# Replacing residues in a minibinder for a Myxococcota nucleotidyltransferase domain-containing protein

The target is a nucleotidyltransferase domain-containing protein from Myxococcota.

Target sequence: MGTADASSTVGRDAVVVRLRGFFESWQPEFAAVYLFGSEARGEARPDSDVDIAVIRKERAQHPSERLHADLAGALERVIDRPVEVIDLEGAPVDLVHRILTDAILIHETDRSKRIAVETRRRAEYFDMKPILAAYRHLPSAE

Starting minibinder: MSERAVKLLGLFKRFAKKAKSKEMREYAEKAYDDFKELVENSEDDGISDEEIEEMMRRTARRFRRYLR

All structures and binding effects here come from computation, with none measured in the lab.

## Trial 1: Leu38Glu + Met55Phe + Tyr66Lys

Each trial is compared with the template, the best design so far, initially the starting sequence. The binder's Leu38, in helix 2, rests against the target's Ser112 and Ile115. In helix 3, Met55 touches Ala116, while Tyr66 lies against Phe126 and hydrogen-bonds to Asp127 and the Ala123 backbone. Are these replacements likely to harm binding?

Prediction: Yes, likely very harmful.

No reliable complex emerges. Putting charged glutamate beside the target's greasy Ile115 could be costly, but any of the three may be responsible.

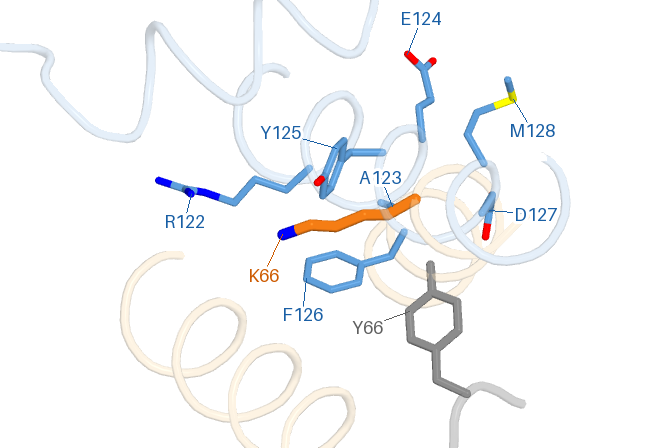
Tyr66Lys, laid onto the template's pose near the target's Ala123, Phe126 and Asp127, with the old side chain gray, the new one orange and target residues blue. The close-ups each come from a single predicted structure, whose polar contacts are dashed; the discussion ignores those that don't recur across predictions.

## Trial 2: Asp34Ser + Asp45Gln

In helix 2, the binder's Asp34 touches the target's Ile115 and sits near the like-charged Glu118. Asp45 forms a salt bridge with the target's Arg111. Does this pair give better affinity than the template has?

Prediction: No, much poorer affinity.

The binder's placement becomes uncertain. Both replacements remove a negative charge facing an arginine-rich target helix, which may outweigh any relief of repulsion from Glu118.

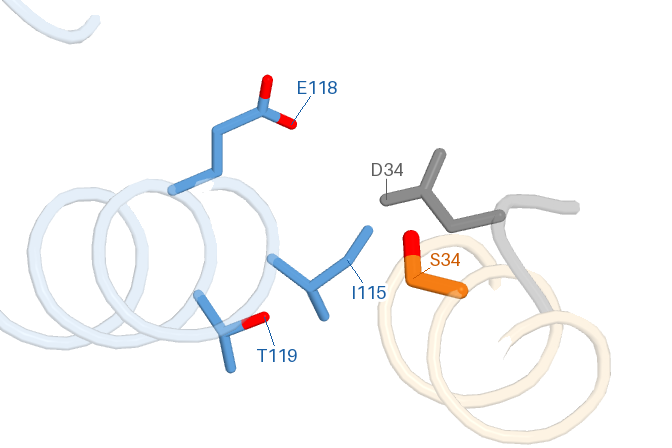
Asp34Ser beside the target's Ile115, Glu118 and Thr119.

## Trial 3: Asp34Tyr

Here only the binder's Asp34 changes, next to the target's Ile115 and Glu118. What does a tyrosine do to the strength of the complex?

Prediction: It weakens it greatly.

Again there is no trustworthy pose. An aromatic ring might seem a good partner for isoleucine, but this position may need aspartate's charge, its compact shape, or both.

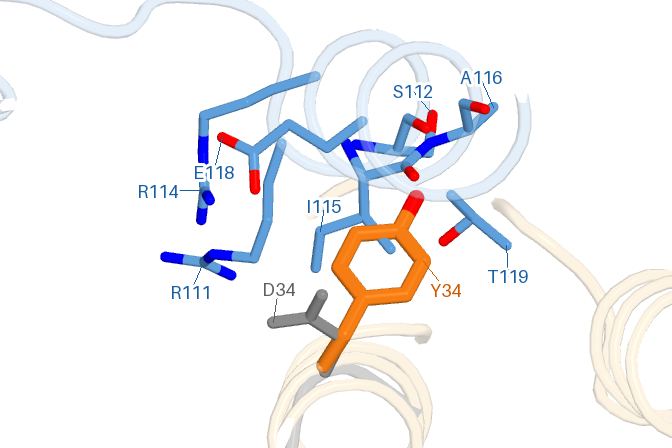
Asp34Tyr, laid onto the template's pose near the target's Arg114, Ile115 and Glu118.

## Trial 4: Arg58Pro

The binder's Arg58 sits in helix 3 without any lasting contact with the target. Will the target be bound less tightly after Arg58Pro?

Prediction: No, far more tightly.

The contacts do not explain this. Pro58 makes no stable contact either, and the binder loses Ile47's contact with Ser112 and Tyr66's hydrogen bond to Asp127. Proline often bends a helix, so it may reshape helix 3 favorably. This design becomes the template.

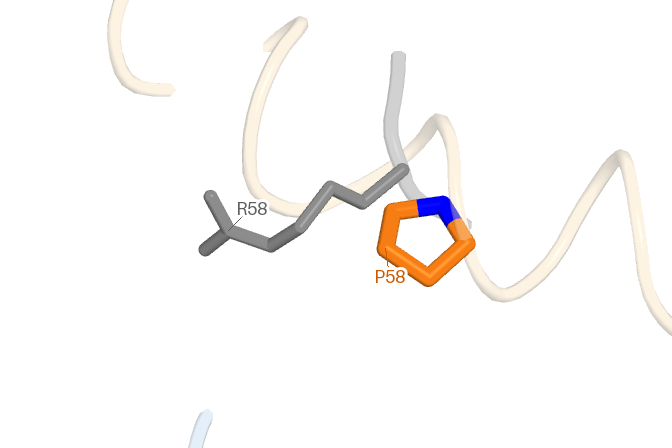
Arg58Pro, with no target residue near enough to be drawn.

## Trial 5: Met55His + Arg62Leu + Arg68Ala

The binder's Met55 now lies against the target's Ile115 and Ala116. Arg62, further along helix 3, touches Ala123 and forms a salt bridge with Asp127, while the terminal Arg68 has no regular partner. Suppose all three are replaced: what happens to binding?

Prediction: Binding increases.

The binder shifts, with His55 meeting Ser112 and Ala116, and Leu62 meeting Phe126 and Asp127. Its Met24, Ile47 and Met56 gain contacts with Ile131, Ser112 and Thr119 respectively, while Phe35 leaves Thr119 and Asp45 stops packing against Arg111. Leucine against an aromatic ring may repay the lost salt bridge, though no replacement can be credited alone. All three enter the template.

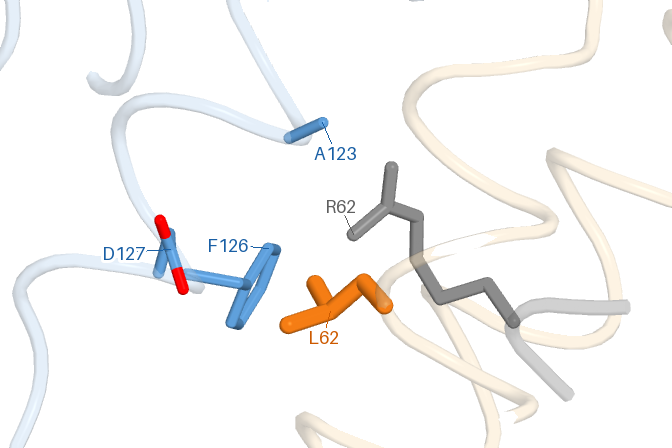
Arg62Leu beside the target's Ala123, Phe126 and Asp127.

## Trial 6: Gly10Ala

The binder's Gly10 lies in helix 1, out of steady contact with the target. Is Gly10Ala likely to harm binding?

Prediction: No, likely neutral.

Ala10 also stays off the target. The binder's Glu23 gains a salt bridge with Lys129 and Leu62 reaches Leu132, without a clear benefit. Alanine generally suits helices better than glycine, but that seems to matter little here. The template keeps Gly10.

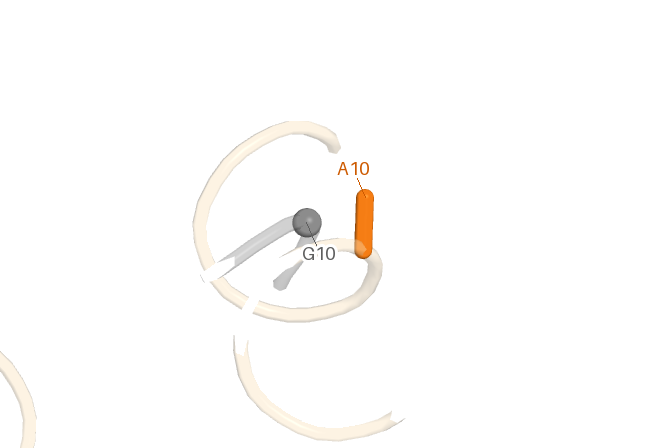
Gly10Ala, with no target residue within drawing range.

## Trial 7: Met56Leu + Tyr66Ala

In helix 3, the binder's Met56 touches the target's Thr119, and Tyr66 now nestles against Ile131, Leu132 and Tyr135. Does this pair improve on the template's affinity?

Prediction: Yes, better affinity.

Leu56 only grazes Ile115 and Thr119, and Ala66 has no lasting contact. The binder's Pro58 now meets Thr119, while Asp34 loses a salt bridge it had with Arg122. Helix 3 may sit more comfortably this way, but the contacts offer no clear explanation. Evidently the tyrosine is dispensable in this combination. Both replacements are carried forward.

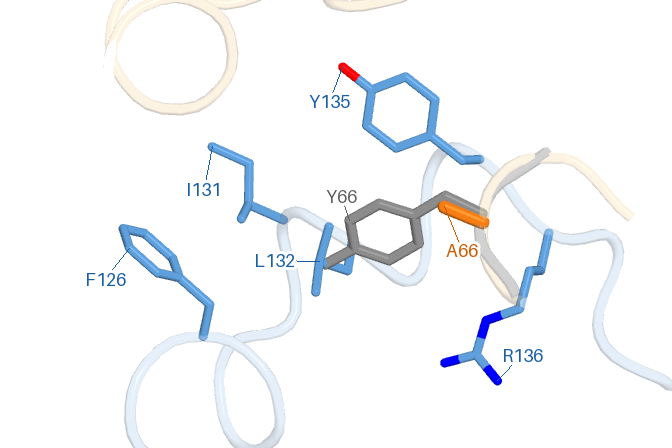
Tyr66Ala near the target's Ile131, Leu132 and Tyr135.

## Trial 8: Thr59Ala

The binder's Thr59, in helix 3, just brushes the target's Thr119 and Ala123. What does alanine here do to the strength of the complex?

Prediction: It weakens it.

Ala59 keeps only a faint touch on Thr119, and the pose moves. The binder's Leu62 loses Asp127, while Glu23 gains packing and a hydrogen bond with His97. Threonine's branched side chain may act as a spacer that positions helix 3. The template keeps it.

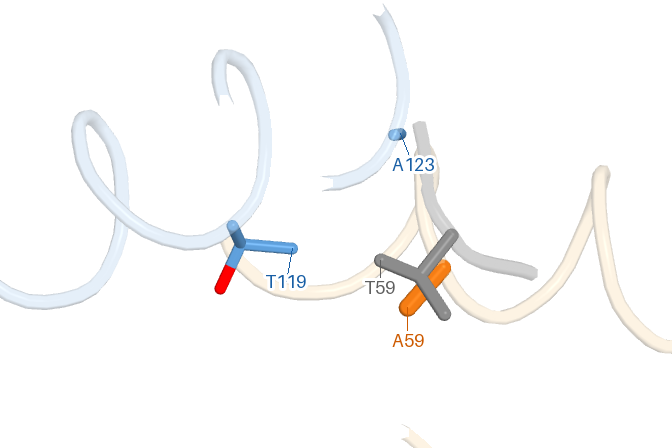
Thr59Ala facing the target's Thr119 and Ala123.

## Trial 9: Gly10Ala + Phe15Leu + Ser48Thr

The binder's Gly10 and Phe15 are in helix 1, and Ser48 is in the loop before helix 3. None consistently touches the target. Will the target be held less tightly after these replacements?

Prediction: Yes, far less tightly.

The new residues make no steady contacts either, so the interface gives no explanation. Gly10Ala alone looked neutral on an earlier template, which casts suspicion on the other two, perhaps through effects on the binder's own fold.

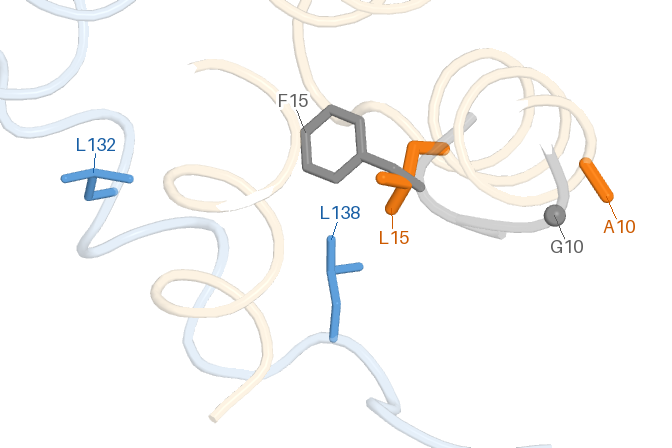
Phe15Leu and Gly10Ala, with the target's Leu132 and Leu138.

## Trial 10: Phe35His

The binder's Phe35, in helix 2, has no persistent target contact in this template. If histidine takes its place, what happens to binding?

Prediction: Binding decreases sharply.

The complex can no longer be modelled with confidence. Phenylalanine may help hold the binder's helices together behind the interface, a job for which a smaller, polar ring is less suited.

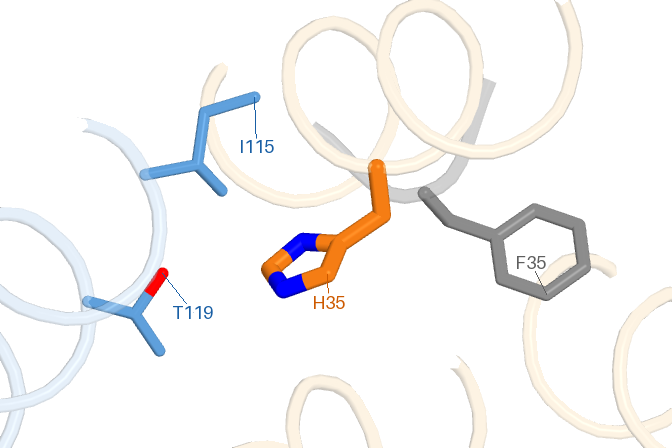
Phe35His near the target's Ile115 and Thr119.

## Trial 11: Tyr27Glu + Leu56Glu + Pro58Ile

The binder's Tyr27, in helix 2, leans on the target's Arg122 and Phe126. Leu56 skims Ile115 and Thr119, and Pro58 rests on Thr119 and Arg120. Are these replacements likely to be harmful to binding?

Prediction: Yes, likely very harmful.

Glu27 forms a salt bridge with Arg122 and touches His97 and Phe126. Glu56 loses contact, and Ile58 keeps proline's partners. The binder shifts and gains hydrogen bonds through Glu23 and Glu51, but its Glu23, Leu38 and Ile47 come away from Phe126, Ile115 and Ser112 respectively. The added polar contacts seem a poor trade for that packing, and losing proline's backbone shape may also matter.

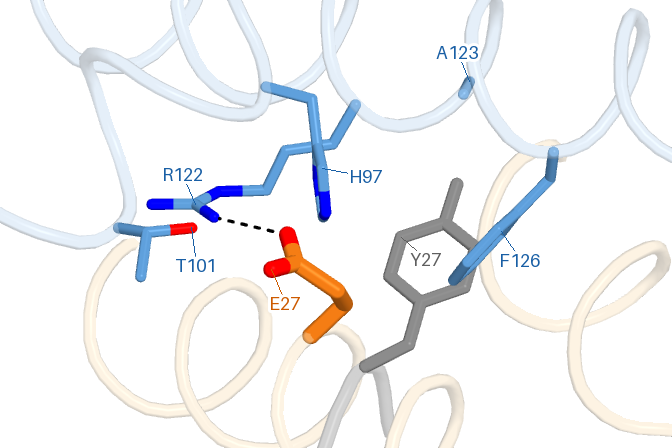
Tyr27Glu among the target's His97, Arg122 and Phe126.

## Trial 12: Ile52Val + Thr59Ala

In helix 3, the binder's Ile52 has no regular target partner, while Thr59 lightly touches the target's Thr119 and Ala123. Does trimming both give better affinity than the template has?

Prediction: No, much poorer affinity.

Val52 stays off the target, and Ala59 grazes only Thr119. The binder's Glu23 hydrogen-bonds to His97, but Pro58 loses Arg120 and Leu62 loses Asp127. The predicted drop exceeds that of Thr59Ala alone, suggesting that Ile52Val adds a cost, possibly by loosening the binder's core.

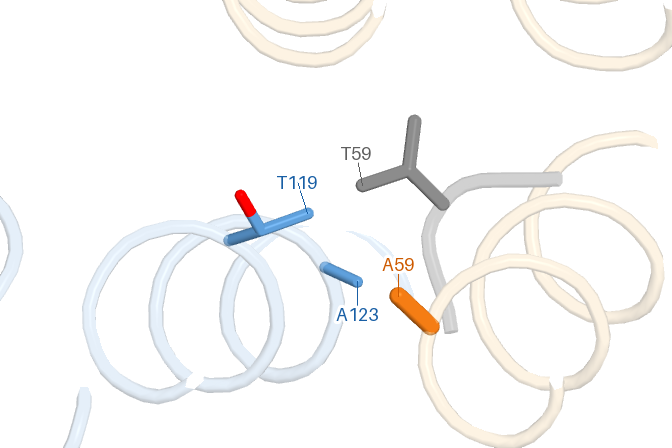
Thr59Ala opposite the target's Thr119 and Ala123.

## Trial 13: Lys18Phe + Tyr27Met + Leu56Phe

The binder's Lys18, in helix 1, makes no steady target contact. Tyr27 lies against the target's Arg122 and Phe126, and Leu56 brushes Ile115 and Thr119. What do these replacements do to the strength of the complex?

Prediction: They weaken it greatly.

All three new residues find partners: Phe18 reaches Leu138, Met27 adds Ala123 to tyrosine's contacts, and Phe56 presses on Ile115 and Thr119. However, the binder's Ile47 and His55 both lose Ser112. Extra bulk at position 56 might lift that end of the interface, or methionine might be a poor substitute for a flat ring.

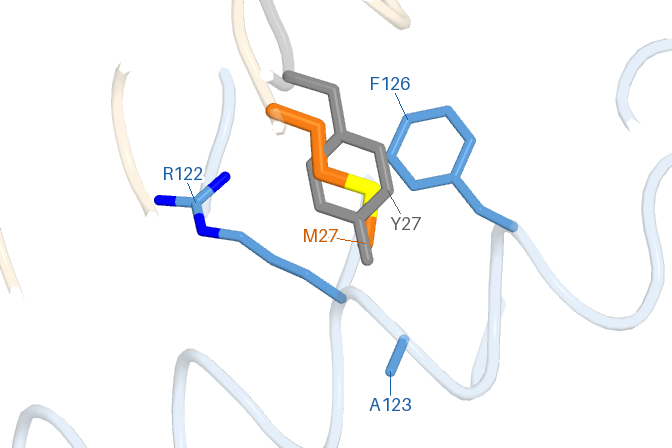
Tyr27Met against the target's Arg122, Ala123 and Phe126.

## Trial 14: Leu38Ile

The binder's Leu38 fits against the target's Ser112 and Ile115. Will the target be bound less tightly with its isomer, isoleucine, in that spot?

Prediction: Yes, far less tightly.

Ile38 loses Ser112 and scarcely reaches Ile115, and the binder changes position. Isoleucine branches closer to the backbone, so it probably cannot fill the same space. Shape appears to count here as well as hydrophobicity.

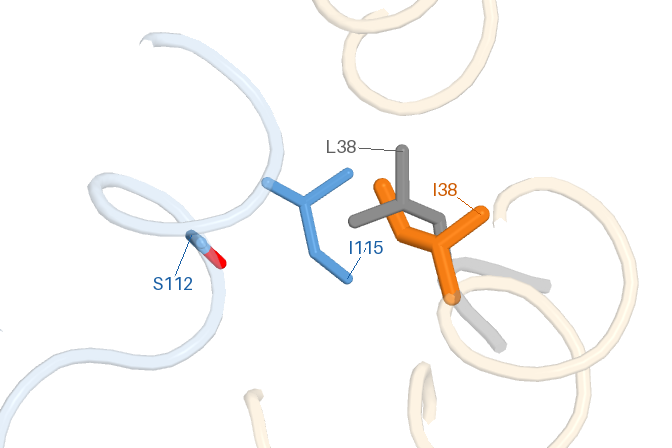
Leu38Ile beside the target's Ser112 and Ile115.

## Trial 15: Ser21Asp + Asp34Asn + Leu62Lys

The binder's Ser21, in the loop before helix 2, has no lasting target contact. Asp34 touches the target's Ile115 near Glu118, and Leu62 covers Ala123, Phe126 and Asp127. With all three replaced, what happens to binding?

Prediction: Binding decreases steeply.

Asp21 makes a backbone hydrogen bond with Tyr135, Asn34 keeps Ile115 and hydrogen-bonds to Glu118, and Lys62 forms a salt bridge with Asp127. Yet leucine's packing is gone, the binder's Arg65 loses its own bridge to Asp127, and Pro58 leaves Thr119 and Arg120. Lysine may merely displace arginine as helix 3 loosens, and the lost charge at position 34 could contribute.

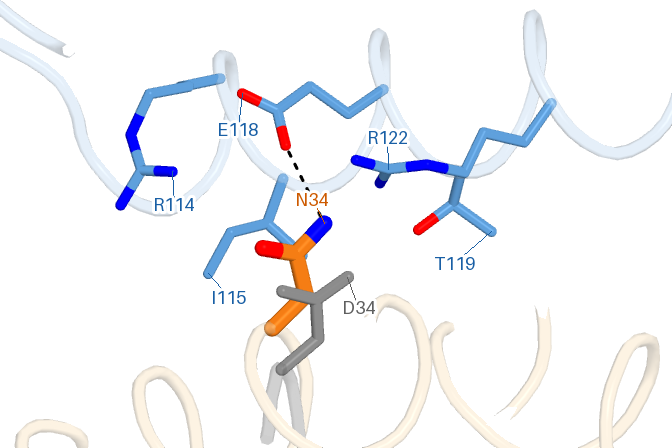
Asp34Asn near the target's Ile115, Glu118 and Arg122.

## Trial 16: Ala19Gln + Glu23Ile + Asp34Ala

The binder's Ala19, a loop residue, does not steadily touch the target. In helix 2, Glu23 rests on the target's Phe126, and Asp34 sits by Ile115 and Glu118. Is this combination likely to harm binding?

Prediction: Yes, likely very harmful.

No dependable pose is found. The damage cannot be assigned to one replacement, though it fits the poor showing of every variant lacking Asp34.

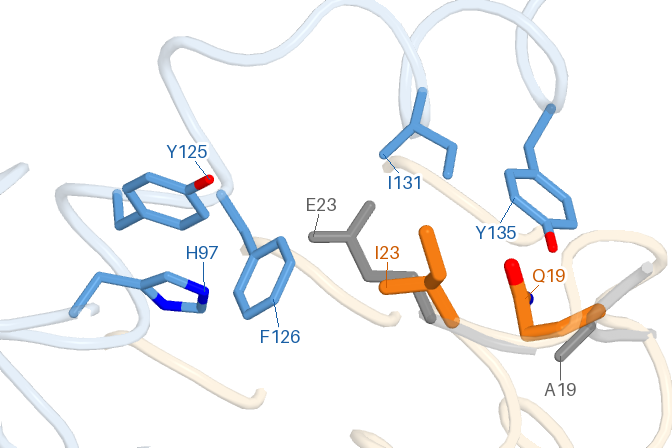
Glu23Ile and Ala19Gln, laid onto the template's pose near the target's His97, Phe126 and Tyr135.

## The final design

The best design comes from trial 7 and carries Met55His + Met56Leu + Arg58Pro + Arg62Leu + Tyr66Ala + Arg68Ala. It is predicted to bind far better than the starting minibinder, with a confidently modelled interface.

Final sequence: MSERAVKLLGLFKRFAKKAKSKEMREYAEKAYDDFKELVENSEDDGISDEEIEEHLRPTARLFRRALA

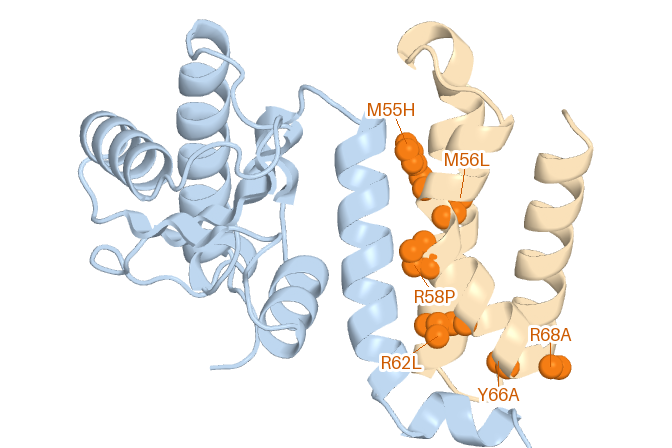
The whole final complex, with the target pale blue, the binder pale orange and side chains that differ from the start as orange spheres.

## What this target wants from a binder

The predictions favor two binder helices laid along the target's helical surface from Arg111 to Asp127. On helix 2, acidic Glu37 and Asp45 pair with the target's Arg111, Glu37 also reaches Arg114, and Asn41 adds a hydrogen bond to Arg111. Around the target's Ile115, the preference is for leucine at position 38 and aspartate at 34, despite the nearby Glu118. The target's Phe126 is covered by the binder's Glu23, Met24, Tyr27 and Leu62, with Tyr27 also lying against Arg122.

On helix 3, proline at 58 brings the clearest single predicted gain, and threonine beats alanine at 59. His55 against the target's Ser112 and Ala116, Leu56, nonpolar Leu62 and small Ala66 are favored as parts of combinations, with the binder's Arg65 supplying the salt bridge to Asp127.

The predictions argue against replacing Asp34 or Leu38, and against trading snug packing for extra polar contacts. They also favor leaving the binder's Phe35, and probably Phe15 and Ile52, alone, since even residues without steady target contacts may support the binding surface.